The starting design is a nanobody that rests its CDR2 and CDR3 loops against loops of the target, a right-handed beta helix domain-containing protein from Tetrasphaera (possibly just one domain of it). All structures and binding effects here come from computation, not experiment.

Target: MMTVKNNILLHNNHNRIGVFDNTVRGGIQVAGNDSPAIRLRNNTVGHNMALRNNDVKIAFVAKNNTIGGQGQCFGNDIAPTGSGNTAGGGLTGQCTNLD

Starting nanobody: QVQLVESGGGLVQAGDSLRLSCAASGRTSSLDIPAWFRQAPGKEREFVAAIWVPFGRPYYADSVRGRFTISKDNAKNTVNLRMNSLKSEDTAIYYCAASSPNILSNYYRPEAYDYWGQGTQVTVSS

Here is the predicted structure of the unmutated complex.
Amino acid sequence: MMTVKNNILLHNNHNRIGVFDNTVRGGIQVAGNDSPAIRLRNNTVGHNMALRNNDVKIAFVAKNNTIGGQGQCFGNDIAPTGSGNTAGGGLTGQCTNLD
Amino acid sequence: QVQLVESGGGLVQAGDSLRLSCAASGRTSSLDIPAWFRQAPGKEREFVAAIWVPFGRPYYADSVRGRFTISKDNAKNTVNLRMNSLKSEDTAIYYCAASSPNILSNYYRPEAYDYWGQGTQVTVSS
């Protein structure tokens, strides 16, 4: 087993965001970004993965993430697309089609 | 191949505690979501508790939350269910189950689990 980080917090960014292949003991929070693209793939997250209030111009993708808590997608100007996401606390908001 | 063996069942009085254990053998390295289910006479098998072992994250049915605790004992390689404040409605055959992490959204569903023990009887008299 590989343990990488306690949390990933990405706020107020204006560039492309890629969150790939991480093992996170806590949560992932991607919030308040004004980005051309936000992509999250193949992450294992002990708590929540929250994608909140992002303004995404071109591509918003979440694929193959394993989440112990909730997948939370709220207030984003577009909904993320993707598949293969699983959450023990459920996929909520704009995330509900990501399973 | 994987074998699961439950132990610790018995007859107790309401208000008592019991500790169930589930020993796993065989190819267990990918079985990260052990769980306990129970089945009372005339009822369908229902979820009790599960634990996502690498993260130590437990999940409980509402009917047992605050009374039951699921845990992993790494020294004994067992998954344990400590049952406190037992009630007559807890009377059931308790089953240990295990599956891979891809079932995390469905941890409460018996059909998501690949491996099952034979069960251990818990009887709570008033």
């Amino acid at each position: 087993m590989m343990t990488v980080k306690n949390n990933i917090l990405l706020h107020n960014n204006h560039n492309r965001i890629g969150v790939f292949d991480n093992t996170v003991r806590g949560g992932i929070q991607v919030a308040g970004n004004d980005s051309p693209a936000i992509r999250l793939r193949n992450n294992t997250v002990g708590h929540n993965m929250a994608l909140r209030n992002n303004d995404v111009k071109i591509a918003f993708v979440a694929k193959n993430n394993t989440i112990g808590g909730q997948g939370q997608c709220f207030g984003n100007d577009i909904a993320p697309t993707g598949s293969g996401n699983t959450a023990g606390g459920g996929l909520t908001g704009q995330c509900t089609n990501l399973d | 191949q994987v074998q699961l063996v439950e132990s610790g069942g018995g007859l107790v009085q309401a208000g008592d505690s019991l500790r169930l254990s589930c020993a796993a053998s065989g190819r267990t390295s990918s079985l990260d979501i052990p769980a306990w289910f129970r089945q009372a006479p005339g009822k369908e098998r229902e979820f009790v508790a599960a634990i996502w072992v690498p993260f130590g994250r437990p999940y409980y049915a509402d009917s047992v939350r605050g009374r039951f605790t699921i845990s992993k004992d790494n020294a004994k390689n067992t998954v344990n269910l400590r049952m406190n404040s037992l009630k007559s409605e807890d009377t059931a055959i308790y089953y240990c189950a295990a599956s891979s992490p891809n079932i995390l959204s469905n941890y409460y569903r018996p059909e998501a689990y690949d491996y099952w023990g034979q069960g251990t009887q818990v009887t709570v008299s008033s």

Residues are numbered sequentially along each chain, not by an antibody scheme. In the binder's CDR2, Trp52 packs on target Thr44, Val45, Thr66 and Gly68, with Phe55 alongside, while Arg57 and Tyr59 hydrogen-bond to the backbone of target Gly68. In CDR3, Ser105 and Tyr107 meet the target stretch from Thr86 to Gly88. Each round mutates the binder's best sequence so far, called the parent sequence.

## Round 1: Y59W and L104V

Besides bonding to target Gly68, binder Tyr59 packs on Gly88. Binder Leu104 grazes target residues 66–68 and 86–88. Is the variant with Y59W and L104V predicted to bind better than the parent sequence, worse, or the same?

Result: Far worse. The model cannot place it reliably on the target. Tryptophan lacks the hydroxyl that probably makes the Gly68 bond, and valine has less reach than leucine, so either could be responsible.

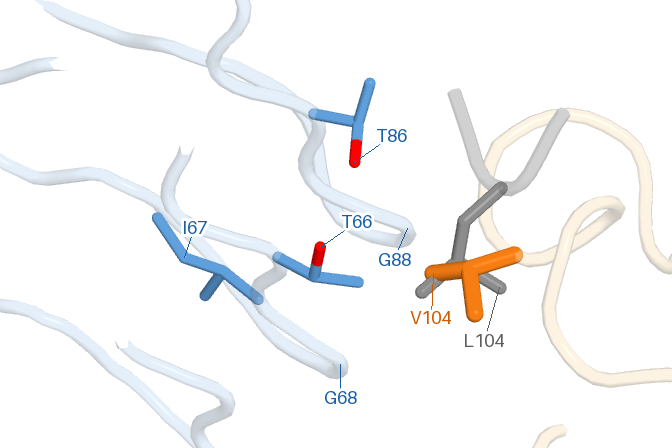
L104V beside target Thr66, Gly68, Thr86 and Gly88, with the old side chain gray, the new one orange and target residues blue. Each close-up shows one of several predicted models, with close polar atoms joined by dashes; the text goes by what most predictions agree on, which may be fewer bonds.

## Round 2: D32K and Y108R

Neither Asp32 in the binder's CDR1 nor Tyr108 in its CDR3 steadily touches the target. Do D32K and Y108R strengthen or weaken the modelled complex?

Result: They do neither, and the parent sequence stays. Binder Trp52, Phe55 and Leu104 gain packing on target Ile67, Thr23 and Gly88, respectively. The new positive side chains find no steady partner, which may be why they matter little.

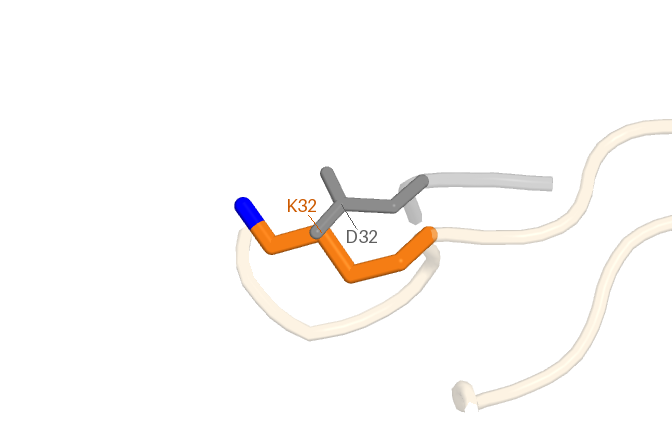
D32K, with no target residue near enough to draw.

## Round 3: F55L and L104I

Binder Phe55 packs on target Arg25, Thr44, Val45 and Gly46, while Leu104 only brushes the target. If the binder carried F55L and L104I, would its predicted binding get stronger?

Result: No, it would weaken greatly, with no dependable pose. Both mutations stay hydrophobic, so shape may be the issue: leucine lacks the flat ring, and isoleucine branches closer to the backbone.

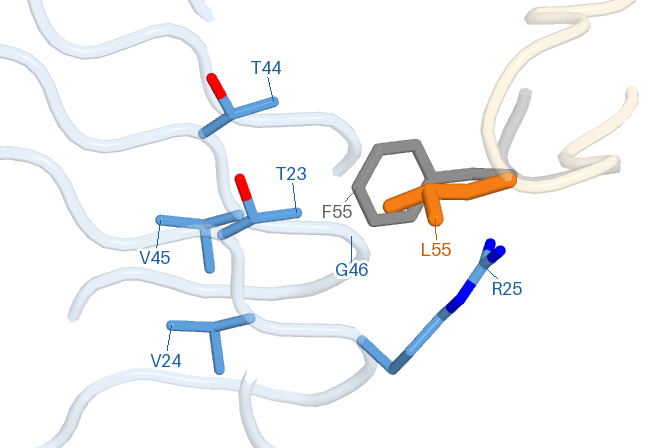
F55L overlaid on the earlier pose, near target Arg25, Thr44, Val45 and Gly46.

## Round 4: L104K and S105I

Next to the lightly touching Leu104, binder Ser105 packs on target Thr86 and hydrogen-bonds to the backbone of Ala87. Do L104K and S105I compromise predicted recognition of the target?

Result: Yes, severely, and no clear binding mode emerges. Isoleucine replaces a small hydroxyl with bulk, and lysine brings charge to an uncharged patch. Either could plausibly unseat CDR3.

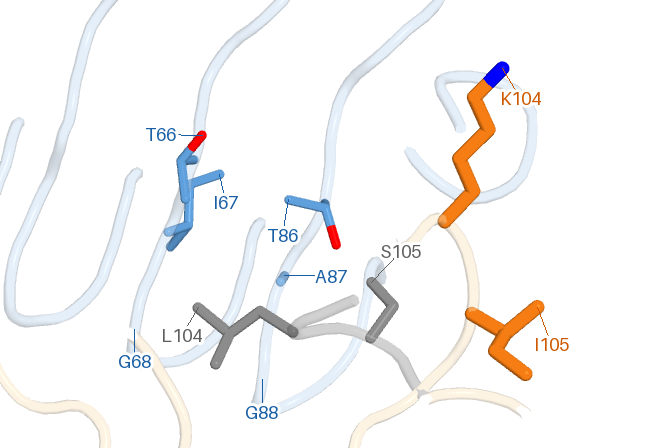
L104K and S105I overlaid on the earlier pose, near target Thr66, Thr86, Ala87 and Gly88.

## Round 5: R57I and L104H

Binder Arg57 hydrogen-bonds to target His47 and the Gly68 backbone, and packs on Gly68. Leu104 makes only glancing contact. With R57I and L104H, is predicted binding better, worse, or the same?

Result: Much worse, and the variant's position is uncertain. Isoleucine cannot supply arginine's side-chain hydrogen bonds, though the polar ring at 104 may share the blame.

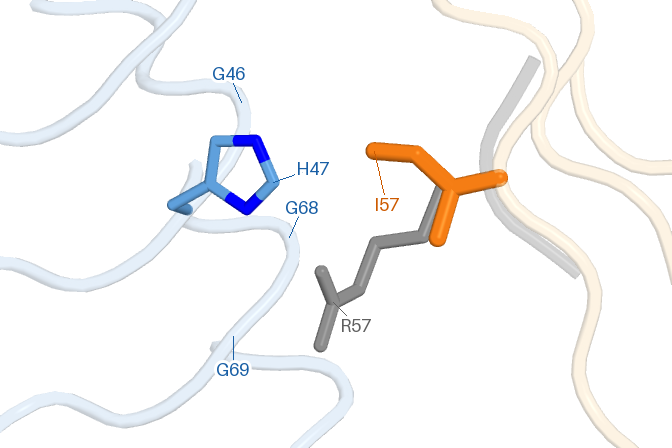
R57I overlaid on the earlier pose, near target His47, Gly68 and Gly69.

## Round 6: F55W and L104W

Binder Phe55 lies against target Arg25 and Thr44 to Gly46, and Leu104 skims the neighboring loops. Do F55W and L104W strengthen or weaken the predicted complex?

Result: They weaken it sharply, leaving no trustworthy pose. Bigger rings could bury more surface, but here they may simply not fit. Together with round 3, this hints that one or both positions need a particular shape.

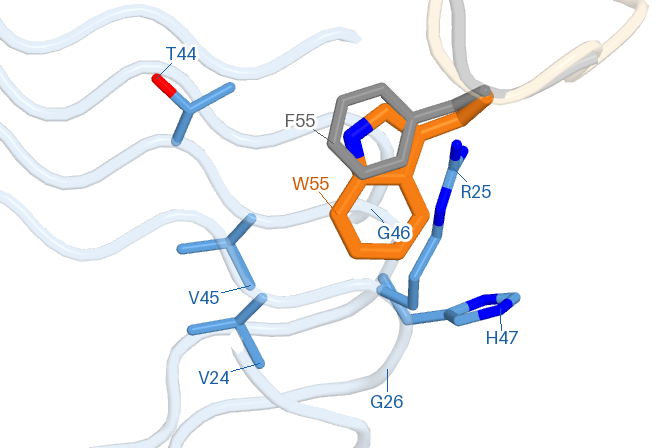
F55W overlaid on the earlier pose, near target Arg25, Thr44, Gly46 and His47.

## Round 7: R57Y and Y107W

Binder Arg57 bridges target His47 and Gly68, and Tyr107 packs on target Gly88. Would R57Y and Y107W make predicted binding stronger?

Result: No, it would weaken, and the model settles on no convincing arrangement. Tyrosine can donate a hydrogen bond but probably cannot copy arginine's flexible reach. The larger ring at 107 may also sit poorly.

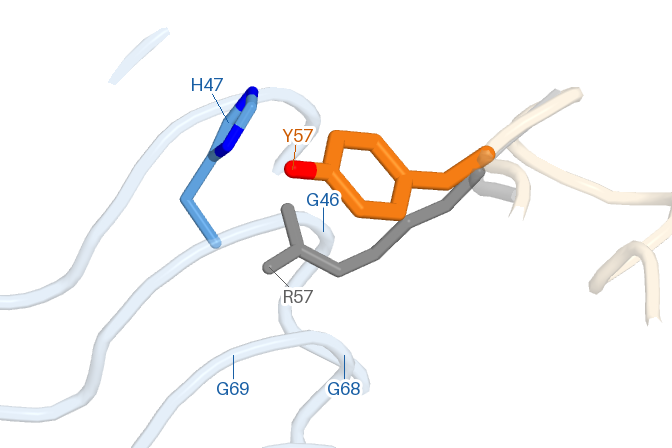
R57Y overlaid on the earlier pose, near target Gly46, His47 and Gly68.

## Round 8: F55L and Y59H

Binder Phe55 covers the target patch around Arg25 and Val45, while Tyr59 links target Gly68 and Gly88. Do F55L and Y59H compromise recognition in the model?

Result: Yes, heavily, with no reliable pose. Histidine may be too short to reach Gly68. F55L has now appeared in two large losses, which casts suspicion on it without isolating it.

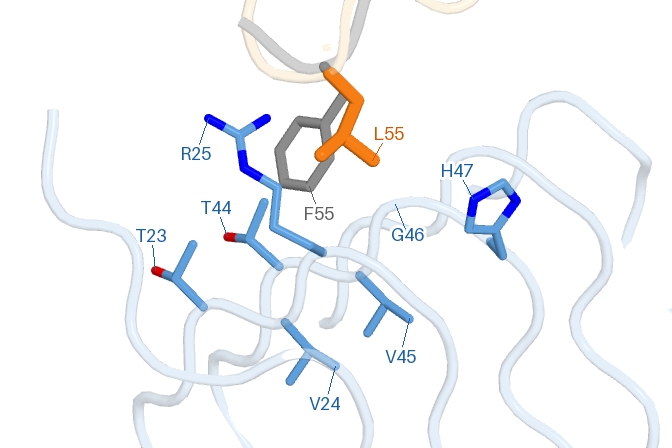
F55L overlaid on the earlier pose, near target Thr23, Arg25, Thr44 and Gly46.

## Round 9: S105Y and Y107F

Binder Ser105 meets target Thr86 and Ala87, and Tyr107 rests on Gly88. Is the variant with S105Y and Y107F expected to bind better, worse, or the same?

Result: Far worse, and it cannot be placed with confidence. As in round 4, a larger residue at 105 may crowd a spot that suits serine. The lost hydroxyl at 107 could also matter.

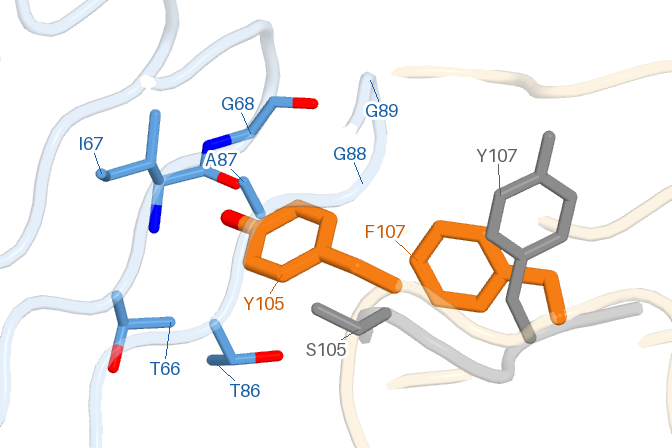
S105Y and Y107F overlaid on the earlier pose, near target Thr86, Ala87 and Gly88.

## Round 10: P54L and I103N

Neither Pro54 in the binder's CDR2 nor Ile103 in its CDR3 keeps contact with the target. Do P54L and I103N strengthen or weaken the computed complex?

Result: They strengthen it, and this variant becomes the parent sequence. Leu54 just reaches target Thr44, and Asn103 makes no steady contact, so direct contacts explain little. Removing proline may let CDR2 settle differently, or asparagine may suit an exposed position better than isoleucine.

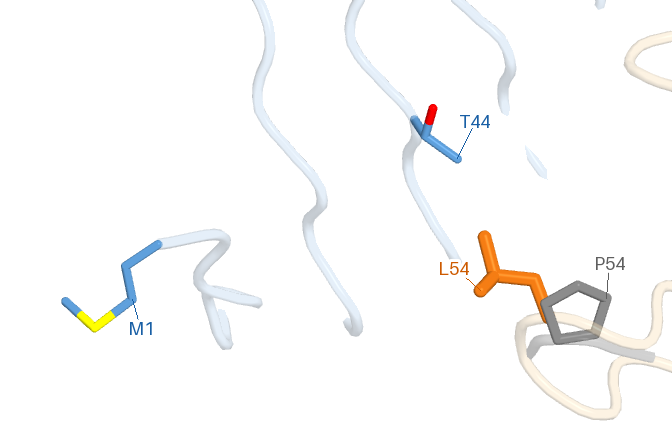
P54L beside target Met1 and Thr44.

## Round 11: Y59L and Y107R

Binder Tyr59 and Tyr107 both pack on target Gly88, and Tyr59 also bonds to the Gly68 backbone. If the binder carried Y59L and Y107R, would predicted binding get stronger?

Result: No, it would fall steeply, with no credible pose. Glycine leaves the backbone open for flat rings to lie against, and this pair removes both rings, along with the hydroxyl at 59. That is a likely cause.

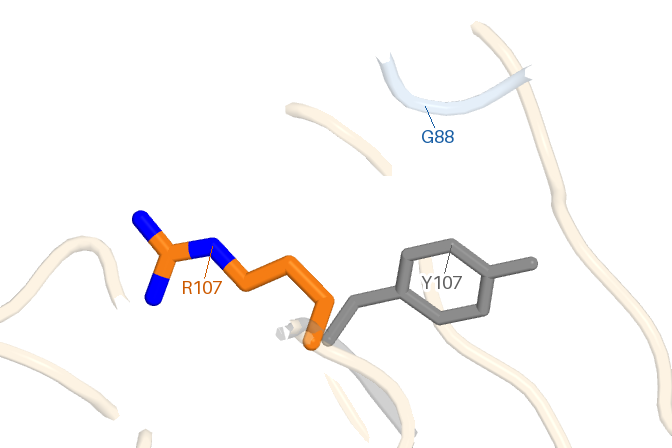
Y107R overlaid on the earlier pose, near target Gly88.

## Round 12: D32K and P34M

Asp32 and Pro34, both in the binder's CDR1, have no lasting target contact. Do D32K and P34M compromise predicted recognition?

Result: No, recognition improves, and both mutations join the parent sequence. Neither new residue steadily touches the target. However, binder Trp52 gains packing on target Gly46 and binder Asn102 on target Thr66, while Phe55 leaves Thr44. The effect seems indirect, perhaps a repositioning of the loops. Round 2 tried D32K with another partner and parent, so P34M cannot take sole credit.

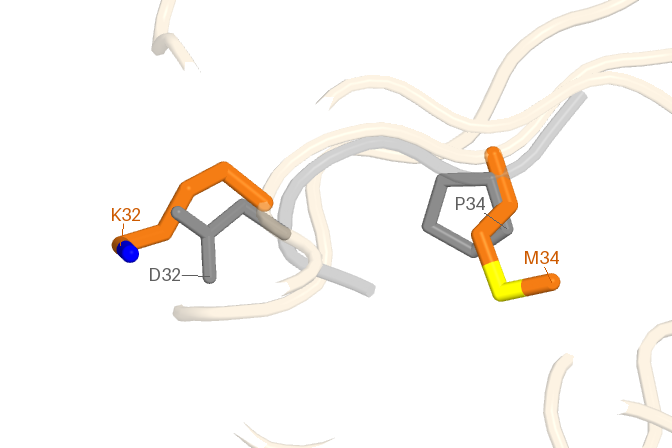
D32K and P34M, with no target residue near enough to draw.

## Round 13: P101R and Y108R

Binder Pro101 and Tyr108 sit in CDR3 without steady target contacts. With P101R and Y108R, is computed binding better, worse, or the same?

Result: About the same, so neither is kept. The arginines find no steady partner, although binder Arg57 regains a hydrogen bond to target His47 that the parent sequence now lacks. Removing a proline evidently does not guarantee a gain.

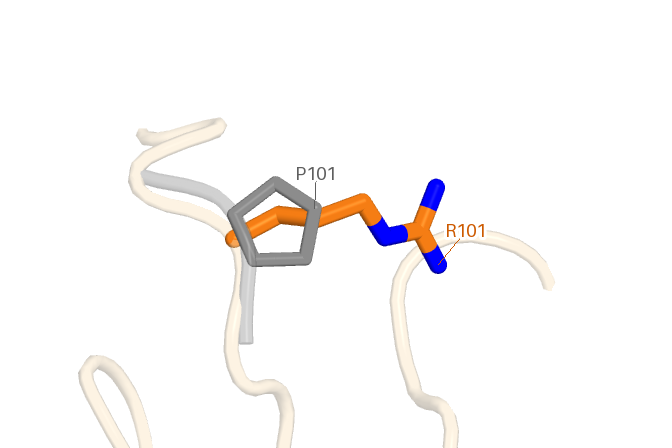
P101R, with no target residue near enough to draw.

## Round 14: N102L and Y107L

Binder Asn102 packs on target Thr66, and Tyr107 on target Gly88. Do N102L and Y107L strengthen or weaken the modelled complex?

Result: They weaken it. Leu102 still packs on Thr66, but Leu107 hardly reaches Gly88, and binder Leu104 and Ser105 lose the hydrogen bonds they make to target Thr86 in the parent sequence. The Arg57 bond to His47 returns without making up the loss. The tyrosine ring may help hold CDR3 in place, though N102L could contribute too.

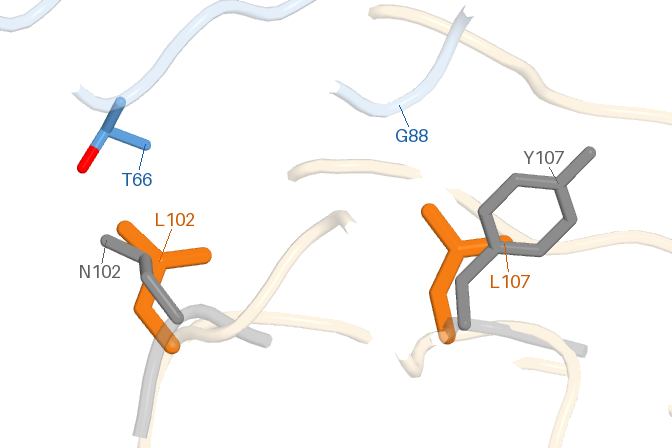
N102L and Y107L beside target Thr66 and Gly88.

## Round 15: R57K and Y107G

Binder Arg57 packs on target Gly68 and bonds to its backbone, while Tyr107 covers Gly88. Would R57K and Y107G make predicted binding stronger?

Result: No, it would be much weaker, and the pose becomes unreliable. Lysine keeps the charge but lacks arginine's flat hydrogen-bonding group, and glycine removes the side chain at 107 entirely. Either loss could explain the drop.

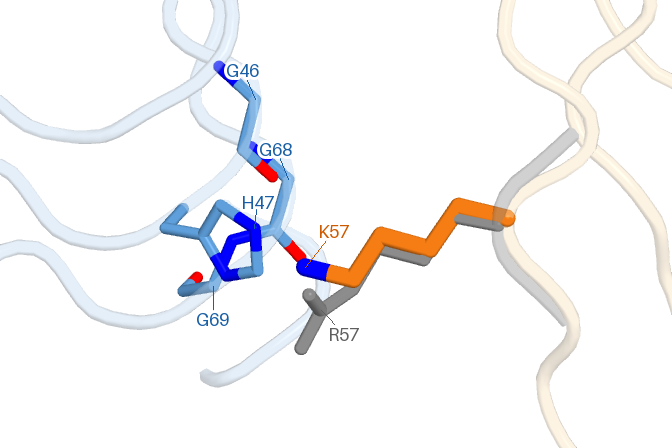
R57K overlaid on the earlier pose, near target His47, Gly68 and Gly69.

## Round 16: R57F and N102R

Binder Arg57 holds the backbone of target Gly68, and Asn102 lies against target Thr66. Do R57F and N102R compromise predicted recognition?

Result: Yes, badly. Phe57 packs on target His47, Gly68 and Gly69 but loses the hydrogen bond, and Arg102 makes no steady contact. Binder Ser105 loses its packing and a hydrogen bond at target Thr86. New contacts from binder Phe55 to target Thr23 and binder Asn103 to Thr86 do not compensate, suggesting that extra packing is a poor trade for the original polar contacts.

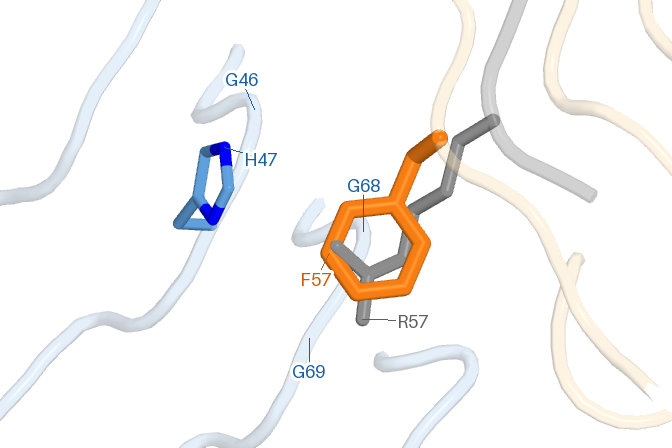
R57F beside target Gly46, His47, Gly68 and Gly69.

## What the target wants

The best design is the round 12 variant, carrying D32K, P34M, P54L and I103N. It is predicted to bind far better than the start, with moderate confidence in the modelled interface.

Final nanobody: QVQLVESGGGLVQAGDSLRLSCAASGRTSSLKIMAWFRQAPGKEREFVAAIWVLFGRPYYADSVRGRFTISKDNAKNTVNLRMNSLKSEDTAIYYCAASSPNNLSNYYRPEAYDYWGQGTQVTVSS

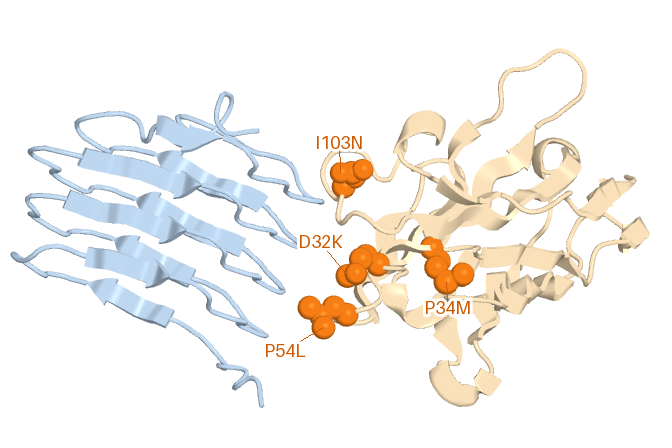
The whole final complex, with the target pale blue, the binder pale orange and side chains that differ from the start as orange spheres.

The predictions favor flat aromatic side chains against these glycine- and threonine-rich target loops. Binder Trp52, never mutated here, covers Thr44 to Gly46, Thr66 and Gly68. Binder Phe55 covers Val24, Arg25 and Gly46, and binder Tyr59 and Tyr107 lie on Gly88.

They also favor well-placed hydrogen bonds: binder Arg57 and Tyr59 to the target's Gly68 backbone, the small Ser105 to Thr86 and Ala87, and the Leu104 backbone to Thr86. The medium-sized side chains of binder Leu104 and Asn102 pack on target Thr66.

The models argue against resizing the rings, adding bulk at 105, or replacing Arg57 or Leu104, even with similar residues. Because mutations always came in pairs, these preferences are inferences. Both predicted gains came from positions with little or no target contact, and each included the loss of a proline in CDR1 or CDR2, so the predictions favor keeping the contact residues and varying the loop positions around them.